# Substitutions in a Nanobody Binder to an Anti-Sigma Factor Antagonist

The target was an anti-sigma factor antagonist from an unclassified member of the Spirochaetota.

Target sequence: MEKMDNLDIVQEKKDGIHIVRLDGVLDSSTCMNFGVVFNAIAEKSELLLILDLKKLKYINSVGIGTIVSNIRKIQNADGKACFYQVSDEVKHVFDLTGLSNIFFFFDDEASAVNFLSQS

Starting nanobody sequence: EVQLVESGGGLVQAGGSLRLSCAASGFTVGSRVMYWYRQAPGKEREWVAAINALGEASYADSVKGRFTISRDNSKNTVYLQMNSLKPEDTAVYYCNVNARDSGGVLGTYWGQGTQVTVSS

The two are predicted to dock like this:
Amino acid sequence: MEKMDNLDIVQEKKDGIHIVRLDGVLDSSTCMNFGVVFNAIAEKSELLLILDLKKLKYINSVGIGTIVSNIRKIQNADGKACFYQVSDEVKHVFDLTGLSNIFFFFDDEASAVNFLSQS
Amino acid sequence: EVQLVESGGGLVQAGGSLRLSCAASGFTVGSRVMYWYRQAPGKEREWVAAINALGEASYADSVKGRFTISRDNSKNTVYLQMNSLKPEDTAVYYCNVNARDSGGVLGTYWGQGTQVTVSS
Repeated sequence: MEKMDNLDIVQEKKDGIHIVRLDGVLDSSTCMNFGVVFNAIAEKSELLLILDLKKLKYINSVGIGTIVSNIRKIQNADGKACFYQVSDEVKHVFDLTGLSNIFFFFDDEASAVNFLSQS
Repeated sequence: EVQLVESGGGLVQAGGSLRLSCAASGFTVGSRVMYWYRQAPGKEREWVAAINALGEASYADSVKGRFTISRDNSKNTVYLQMNSLKPEDTAVYYCNVNARDSGGVLGTYWGQGTQVTVSS
């Protein structure tokens, strides 16, 4: 298992929905790489995004801030996003920041897709 | 202790209406995202509606325009108003939340469900 800068980002597009899958650690050491990838995706108009956190092992407040900043860019461009398969440990970090009160989380892909497919 | 109790289900003719309630205890409904799911016999559980702390609601395509999620913070209760019911809406309906227990431990909670049966 690689430590520093160990964030693998897999992108997939399915039926007009972007799926970004994070594997590893999202913190101050990896947030720049995430921001570059996410920024390139968010420049597309009307982005529909599933952020798949199934394999996300760790996130801190810097990582949370990076996610929030980029989701706001999506929303400002008339896009929509939700979270998929977020572990209890990661949800805890979202909850400490109050963001779990605003963002939508799903444990199954069909529900996440359905959430985004509304016009 | 976090608990969710659904009620208001029943038997109704197609085209009819029902209002489901999810009475919550052990956490504040208005501070969480509250979800409704349903499960028909022989099918996987599917998401129906959700409402976040800002009052923003979202719906599955199959129920949009017919169902309305709402909440009453003074009663610590979430509602699902179901109009223009169809036989395919027949299912057990569950409410769901991620909330902290009395020890501060975040968990996922489901109610026991309430049966909705729409006669053809």

Everything said here about structure and binding, including the outcome of each candidate, was computed rather than measured in the laboratory.

## 1. p.Leu54Tyr/p.Ser58Met

The predicted binding outlook for p.Leu54Tyr/p.Ser58Met, set against the starting nanobody as the first working design, was likely negative. Both positions lie in CDR2. Leu54 had rested against the target's Ile102, and Ser58 against its Phe115. With Tyr54 and Met58 in place, neither contact was modelled reliably. Both new side chains were larger, and the added bulk may have fitted poorly, although the pair could not be separated. Leu54 and Ser58 were retained.

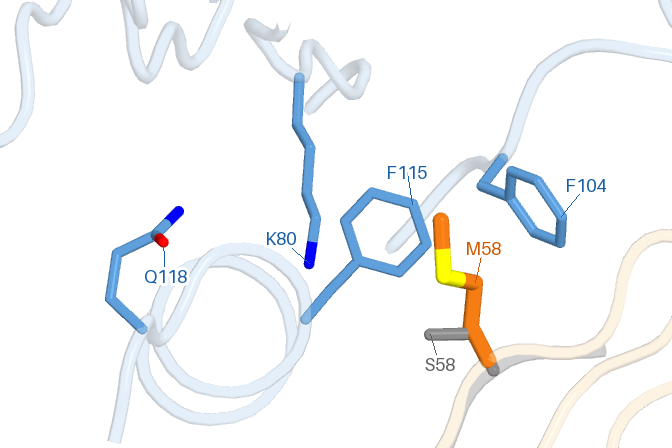
Close-up of p.Ser58Met, with the old side chain in gray, the new one in orange and the target's Lys80, Phe104, Phe115 and Gln118 in blue. These views use one predicted model apiece and draw its polar contacts as dashes; a bond that most other predictions lack is treated as absent in the text.

## 2. p.Tyr35Val/p.Arg100His

Relative to the working design, predicted binding deteriorated greatly with p.Tyr35Val/p.Arg100His. In CDR1, the Tyr35 side chain had hydrogen-bonded to the backbone of the target's Phe105 and lain against Phe106. In CDR3, Arg100 had hydrogen-bonded to the target's His92 and formed a salt bridge with Asp95. No dependable placement was predicted for either replacement. Valine has neither a hydroxyl nor an aromatic ring, and histidine is a weaker partner for an acid than arginine; either loss might have contributed. The working design was left as it was.

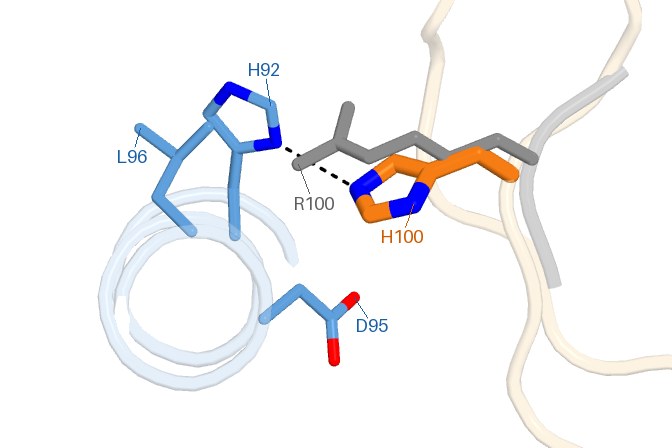
Close-up of p.Arg100His, with the target's His92, Asp95 and Leu96.

## 3. p.Ala53Gly/p.Thr108Asn

The p.Ala53Gly/p.Thr108Asn form of the binder was predicted to grip the target more tightly. Residue 53, in CDR2, kept its backbone-to-backbone hydrogen bond with the target's Asn101 but lost the small packing contact made by the alanine methyl. Residue 108, in CDR3, had only grazed the target's Asp88 and Lys91, and as asparagine it held no lasting contact. These contacts did not explain the gain, nor did the paired test show which substitution mattered. Both were carried forward into the working design.

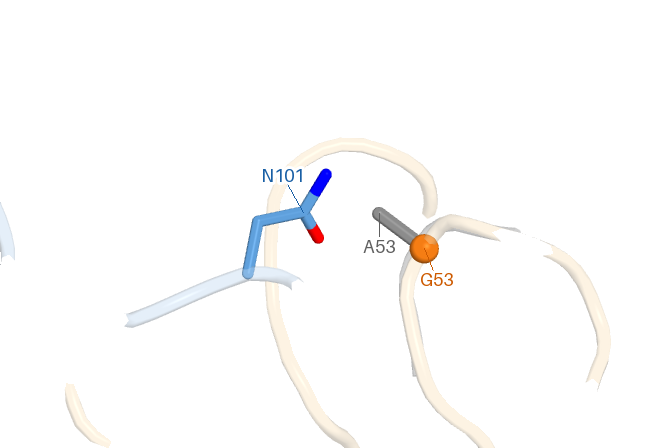
Close-up of p.Ala53Gly, with the target's Asn101.

## 4. p.Tyr35Ala/p.Ser58Asp

For p.Tyr35Ala/p.Ser58Asp, the direction of predicted binding was sharply downward. Before the change, Tyr35 had bonded to the backbone of the target's Phe105 and packed against Phe106, while Ser58 had hydrogen-bonded to Lys80 and touched Phe115. Neither new residue could be placed with confidence. Alanine removed both the ring and the hydroxyl at position 35, a plausible source of harm. The contribution of Asp58 remained unclear, since an acid near Lys80 might have been expected to suit the site. Neither substitution was kept.

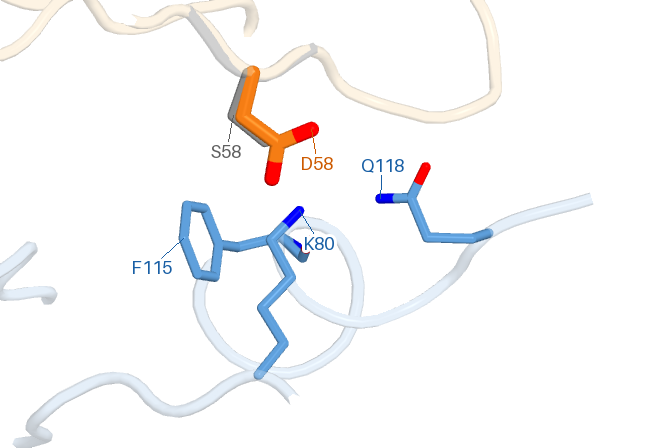
Close-up of p.Ser58Asp, with the variant laid onto the earlier design's pose and the target's Lys80, Phe115 and Gln118 drawn.

## 5. p.Gly30Thr/p.Val33Tyr

In the predictions, p.Gly30Thr/p.Val33Tyr appeared to impair binding to the target severely. Both residues belong to CDR1. Position 30 had no steady target contact before or after. Val33 had sat against the target's Asn101 and Phe104, whereas Tyr33 met Ile9, Gln11 and Val37 in a different pose, with a hydrogen bond to Gln11. Tyrosine is much larger than valine, so it may not have fitted the original site. The working design kept Gly30 and Val33.

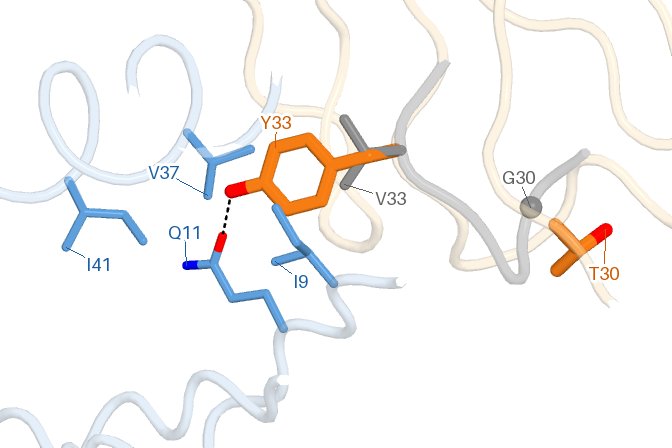
Close-up of p.Val33Tyr and p.Gly30Thr, with the old binder laid onto the new pose and the target's Ile9, Gln11, Val37 and Ile41 drawn.

## 6. p.Ile51Leu

Once p.Ile51Leu was made, the predicted interaction with the target was preserved much as in the working design. Residue 51, in CDR2, skimmed the target's Phe104 in both forms. Isoleucine and leucine are similar in size and both nonpolar, which probably accounts for the small effect. A new hydrogen bond between the binder's Asp61 and the target's Ser117 brought no clear predicted benefit. Ile51 was retained.

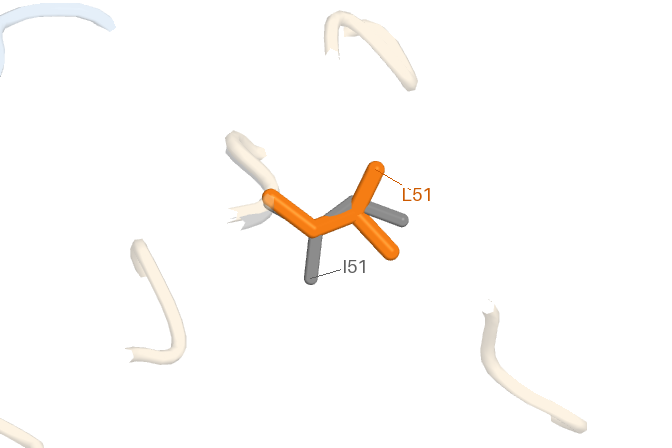
Close-up of p.Ile51Leu, where no target residue is close enough to be drawn.

## 7. p.Tyr59Asp/p.Asn98Leu

The predicted binding outlook for p.Tyr59Asp/p.Asn98Leu was likely positive. In CDR2, Tyr59 had made only a marginal contact with the target's Asn114, and Asp59 made none that lasted. In CDR3, Asn98 had hydrogen-bonded to the target's Lys91 and packed on it. Leu98 gave up that bond but packed on both Lys91 and Phe105, while the binder's Leu106 gained a contact with Asp95. A nonpolar side chain beside Phe105 may have helped, though the two substitutions were not tested apart. Both joined the working design.

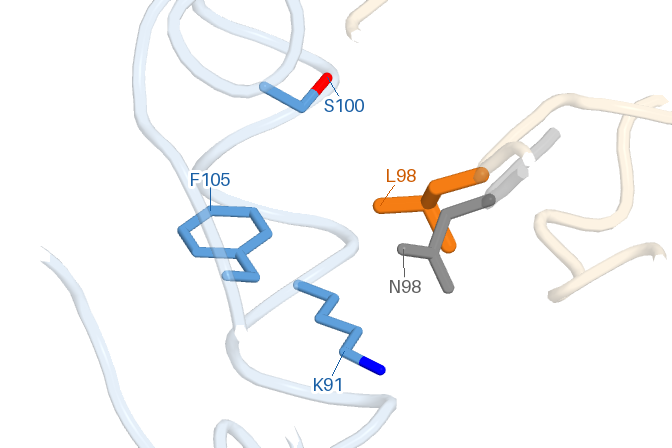
Close-up of p.Asn98Leu, with the target's Lys91, Ser100 and Phe105.

## 8. p.Arg32Ile/p.Gly53Thr

Relative to the working design, predicted binding persisted essentially unchanged with p.Arg32Ile/p.Gly53Thr. In CDR1, Ile32 gave up a salt bridge with the target's Asp95 and a hydrogen bond to Ser100. In CDR2, Thr53 kept the backbone bond with Asn101, and its side chain added packing and a hydrogen bond to that residue's backbone. The binder's Arg100 also gained a salt bridge with the target's Asp88, while Asp61 lost its backbone bond to Asn114 and Leu106 its contact with Asp95. These gains and losses may have offset one another. Arg32 and Gly53 stayed.

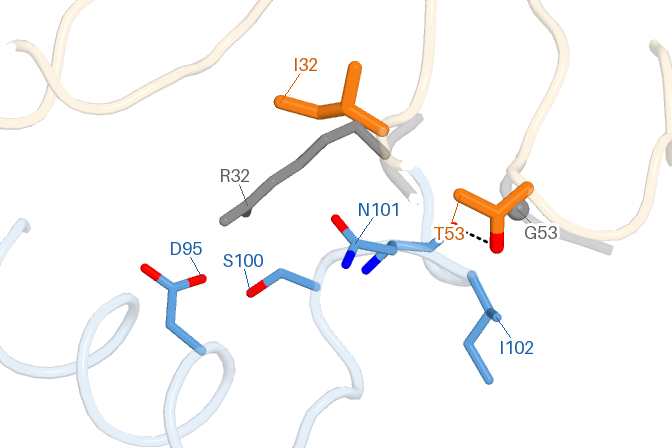
Close-up of p.Gly53Thr and p.Arg32Ile, with the target's Asp95, Ser100, Asn101 and Ile102.

## 9. p.Val33Ile/p.Leu98Ile

The p.Val33Ile/p.Leu98Ile form was predicted to grip the target far less tightly. Val33 had packed on the target's Asn101 and Phe104, and Leu98 on Lys91 and Phe105; neither isoleucine was placed reliably. Both substitutions preserved nonpolar character, so polarity offered no explanation. Differences in side-chain size or shape may have mattered, but the contacts did not show how, or at which position. The working design kept Val33 and Leu98.

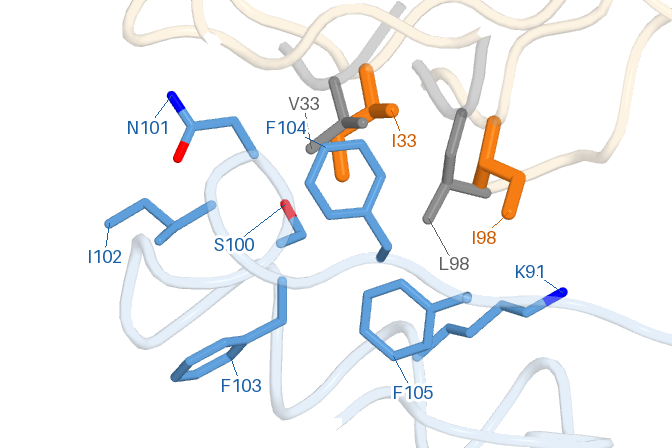
Close-up of p.Val33Ile and p.Leu98Ile, with the target's Lys91 and Ser100 to Phe105.

## 10. p.Tyr35Phe

For p.Tyr35Phe, the direction of predicted binding was steeply downward. Tyr35 had used its side chain to hydrogen-bond to the backbone of the target's Phe105 while packing on Phe106. Phe35 kept the aromatic ring but lacked the hydroxyl, and the interface was no longer modelled with confidence. Because this was the only substitution, the result pointed to the hydroxyl, probably through its hydrogen bond. Tyr35 remained.

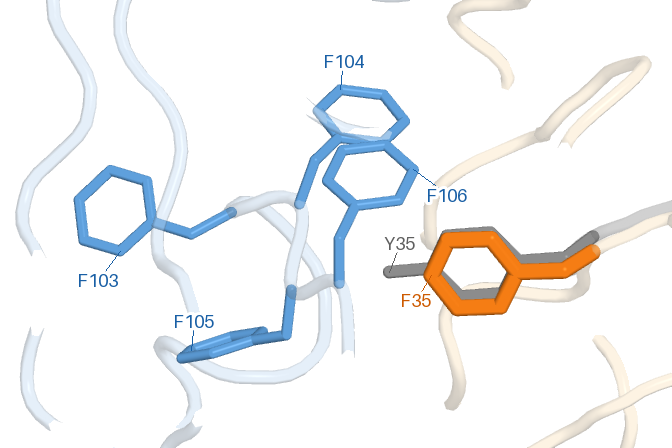
Close-up of p.Tyr35Phe, with the target's Phe103, Phe104, Phe105 and Phe106.

## 11. p.Tyr35Ser/p.Asn52His

In the predictions, p.Tyr35Ser/p.Asn52His appeared to impair binding severely. Ser35 retained a hydroxyl but lost the aromatic ring that had packed on the target's Phe106. In CDR2, Asn52 had hydrogen-bonded to the backbone of Ile102 and packed on Ile102 and Phe104. Neither replacement held a trustworthy position. Serine was probably too short to replace tyrosine, while any separate effect of His52 was hidden by the pairing. Both substitutions were dropped.

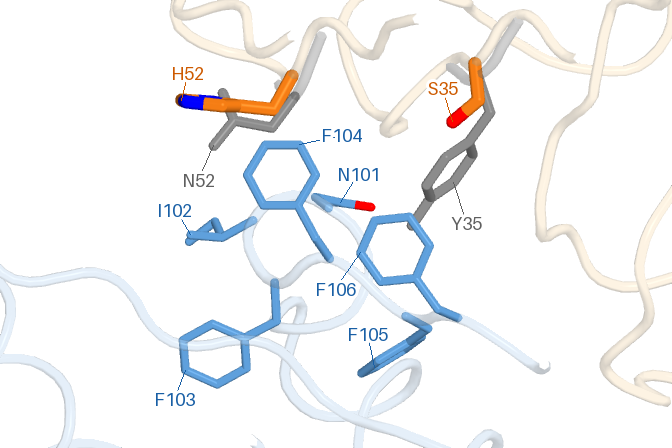
Close-up of p.Asn52His and p.Tyr35Ser, with the variant laid onto the earlier design's pose and the target's Asn101 to Phe106 drawn.

## 12. p.Asn52Thr/p.Arg100Ser

Once p.Asn52Thr/p.Arg100Ser was made, the predicted interaction with the target was badly undermined. Asn52 had bonded to the backbone of the target's Ile102 and packed on Ile102 and Phe104, and Arg100 had formed a salt bridge with Asp95. The model gave no reliable location for Thr52 or Ser100. Serine carries no charge to pair with Asp95, a likely handicap, but the share due to Thr52 could not be isolated. Asn52 and Arg100 were kept.

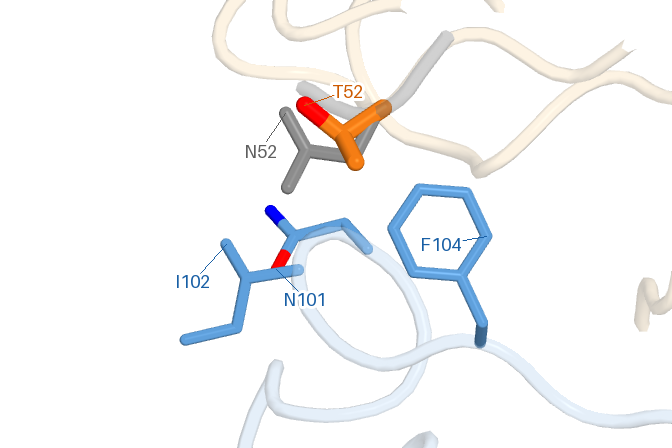
Close-up of p.Asn52Thr, with the target's Asn101, Ile102 and Phe104.

## 13. p.Asn108Asp

The predicted binding outlook for p.Asn108Asp was strongly negative. In CDR3, Asn108 had lightly touched the target's Asp107. Asp108 instead formed a salt bridge with the target's Arg72, in a shifted pose. Repulsion between the new negative charge and Asp107 may have disfavored the original arrangement, and the new salt bridge evidently did not compensate in the prediction. Asn108 stayed in the working design.

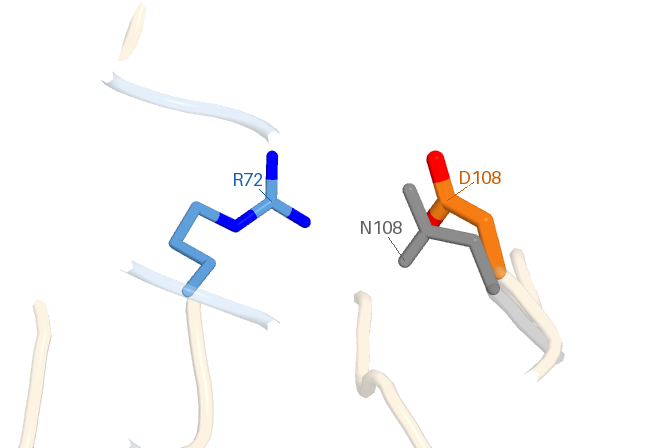
Close-up of p.Asn108Asp, with the old binder laid onto the new pose and the target's Arg72 drawn.

## 14. p.Gly53Ala/p.Leu98Asn

Relative to the working design, predicted binding deteriorated with p.Gly53Ala/p.Leu98Asn, which restored the starting residues at both positions. Ala53 kept the backbone bond with the target's Asn101 and regained packing on it. Asn98 hydrogen-bonded to Lys91 but lost the packing of Leu98 on Lys91 and Phe105. The loss of nonpolar contact at position 98 offered a plausible reason, although the paired test did not prove it. Gly53 and Leu98 were retained.

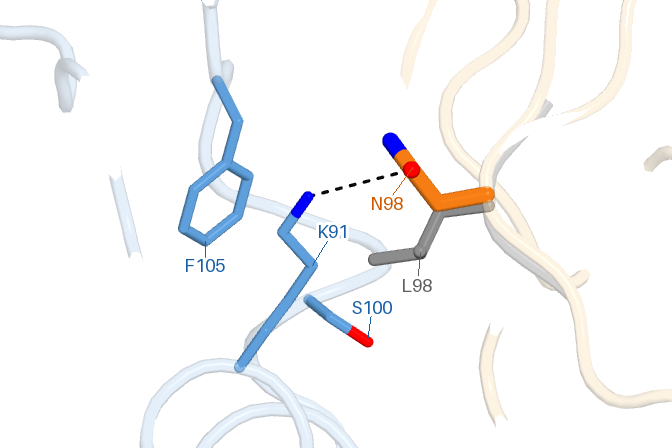
Close-up of p.Leu98Asn, with the target's Lys91, Ser100 and Phe105.

## 15. p.Tyr35Asp/p.Ile51Thr

The p.Tyr35Asp/p.Ile51Thr form was predicted to grip the target far less tightly. Tyr35 had again bonded to the backbone of the target's Phe105 and packed on Phe106, while Ile51 had only brushed Phe104. Neither new side chain was confidently positioned. Aspartate replaced an aromatic ring with a charge beside nonpolar Phe106, a probable disadvantage; the effect of Thr51 was not isolated. The working design did not change.

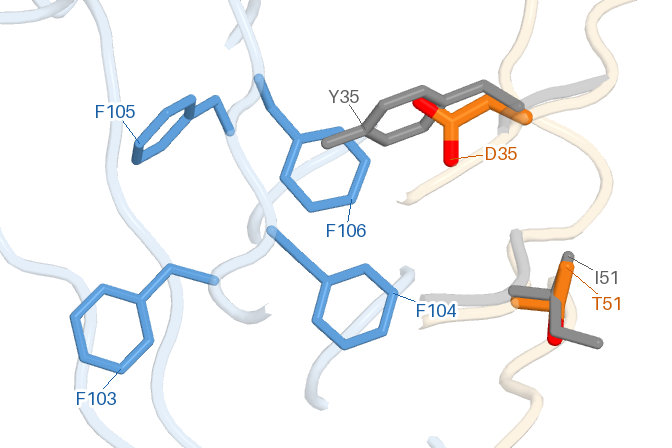
Close-up of p.Tyr35Asp and p.Ile51Thr, with the variant laid onto the earlier design's pose and the target's Phe103 to Phe106 drawn.

## 16. p.Ala50Phe/p.Arg100Tyr

For p.Ala50Phe/p.Arg100Tyr, the direction of predicted binding was markedly downward. Ala50, in CDR2, had packed on the target's Phe104, and Arg100 had paired with Asp95. Both contacts lost their reliable modelled positions. Phenylalanine may have been too bulky for the space occupied by alanine, and tyrosine lacked arginine's positive charge; either could have contributed. Ala50 and Arg100 remained.

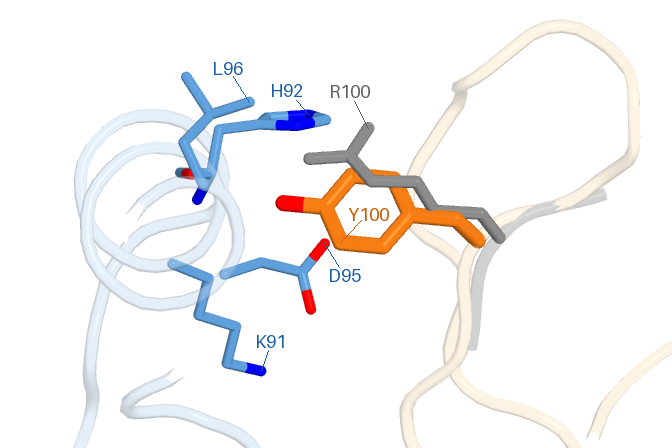
Close-up of p.Arg100Tyr, with the variant laid onto the earlier design's pose and the target's Lys91, His92, Asp95 and Leu96 drawn.

## 17. p.Ser58Gly/p.Asp59Tyr

In the predictions, p.Ser58Gly/p.Asp59Tyr appeared to have almost no effect on binding. Gly58 lost the hydrogen bond to the target's Lys80 and kept only a faint contact with Phe115. Tyr59, the starting residue at its position, again made slight contact with Asn114. The serine's contacts therefore seemed dispensable in this combination, unless Tyr59 compensated for their loss. Ser58 and Asp59 were kept.

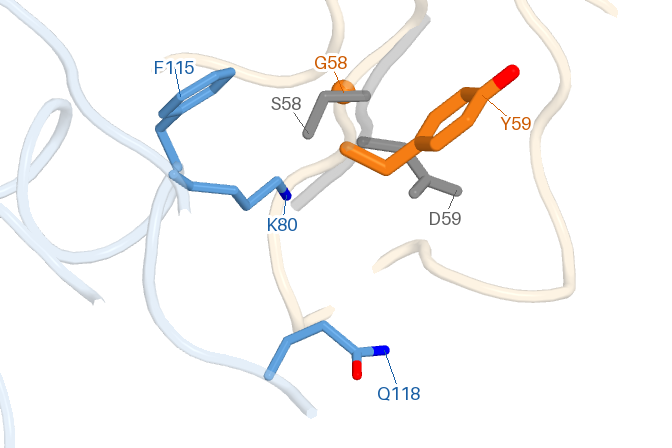
Close-up of p.Ser58Gly and p.Asp59Tyr, with the target's Lys80, Phe115 and Gln118.

## 18. p.Met34Arg

Once p.Met34Arg was made, the predicted interaction with the target was strengthened. Residue 34 lies in CDR1, yet neither methionine nor arginine made a steady contact with the target. The contacts therefore left the improvement unexplained. As the only substitution, p.Met34Arg could be credited with the predicted gain, and it entered the working design.

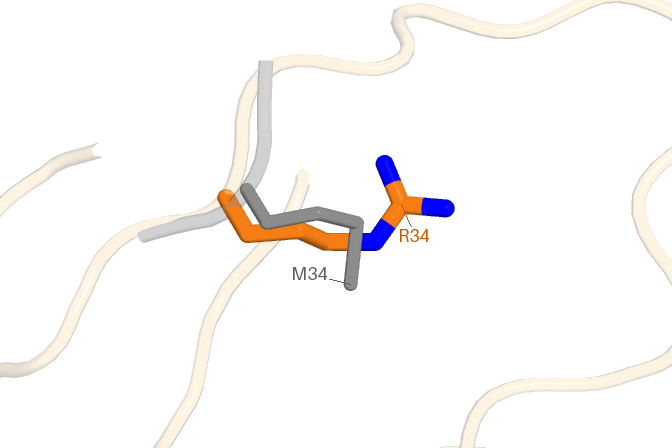
Close-up of p.Met34Arg, where no target residue is close enough to be drawn.

## The final design

The overall best design combined p.Met34Arg/p.Ala53Gly/p.Tyr59Asp/p.Asn98Leu/p.Thr108Asn and was predicted to bind far better than the starting nanobody.

Final nanobody sequence: EVQLVESGGGLVQAGGSLRLSCAASGFTVGSRVRYWYRQAPGKEREWVAAINGLGEASDADSVKGRFTISRDNSKNTVYLQMNSLKPEDTAVYYCNVLARDSGGVLGNYWGQGTQVTVSS

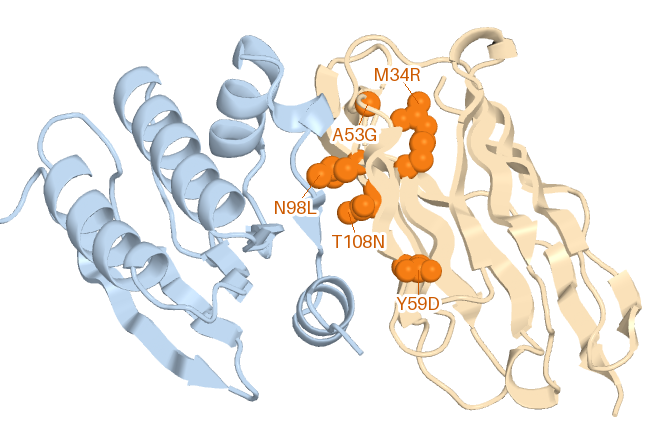
The whole final complex, with the target in pale blue, the binder in pale orange and the side chains that differ from the start shown as orange spheres.

## What this target wants from a binder

The predictions favored a binder that covered the target's Asn101 to Phe106 and reached Asp95 nearby. Tyr35 was the clearest requirement. Phenylalanine alone failed there, and the valine, alanine, serine and aspartate pairs failed too, so both the hydroxyl and the ring appeared valuable.

Arg100 suited Asp95 through its positive charge. Histidine, serine and tyrosine all accompanied large predicted losses, but always beside another substitution. Asn52 similarly favored retention for its bond to Ile102, with the same caution. Small Ala50 and Val33 fitted beside Phe104, and larger replacements were best avoided, although none was tested alone.

At position 98, leucine was favored over asparagine in both paired comparisons, while isoleucine appeared in a failed pair. At position 108, asparagine was preferable to aspartate, whose negative charge may clash with Asp107. Trp47 packed on Phe106 and Phe115 but was never varied, so its importance was untested.

Positions 51, 53 and 58 tolerated some changes: leucine at 51, threonine at 53 and glycine at 58, the latter two in pairs. Arg32 also seemed replaceable in one pair. Arginine at position 34 was favored without a visible contact, a reminder that the interface alone did not explain every predicted gain.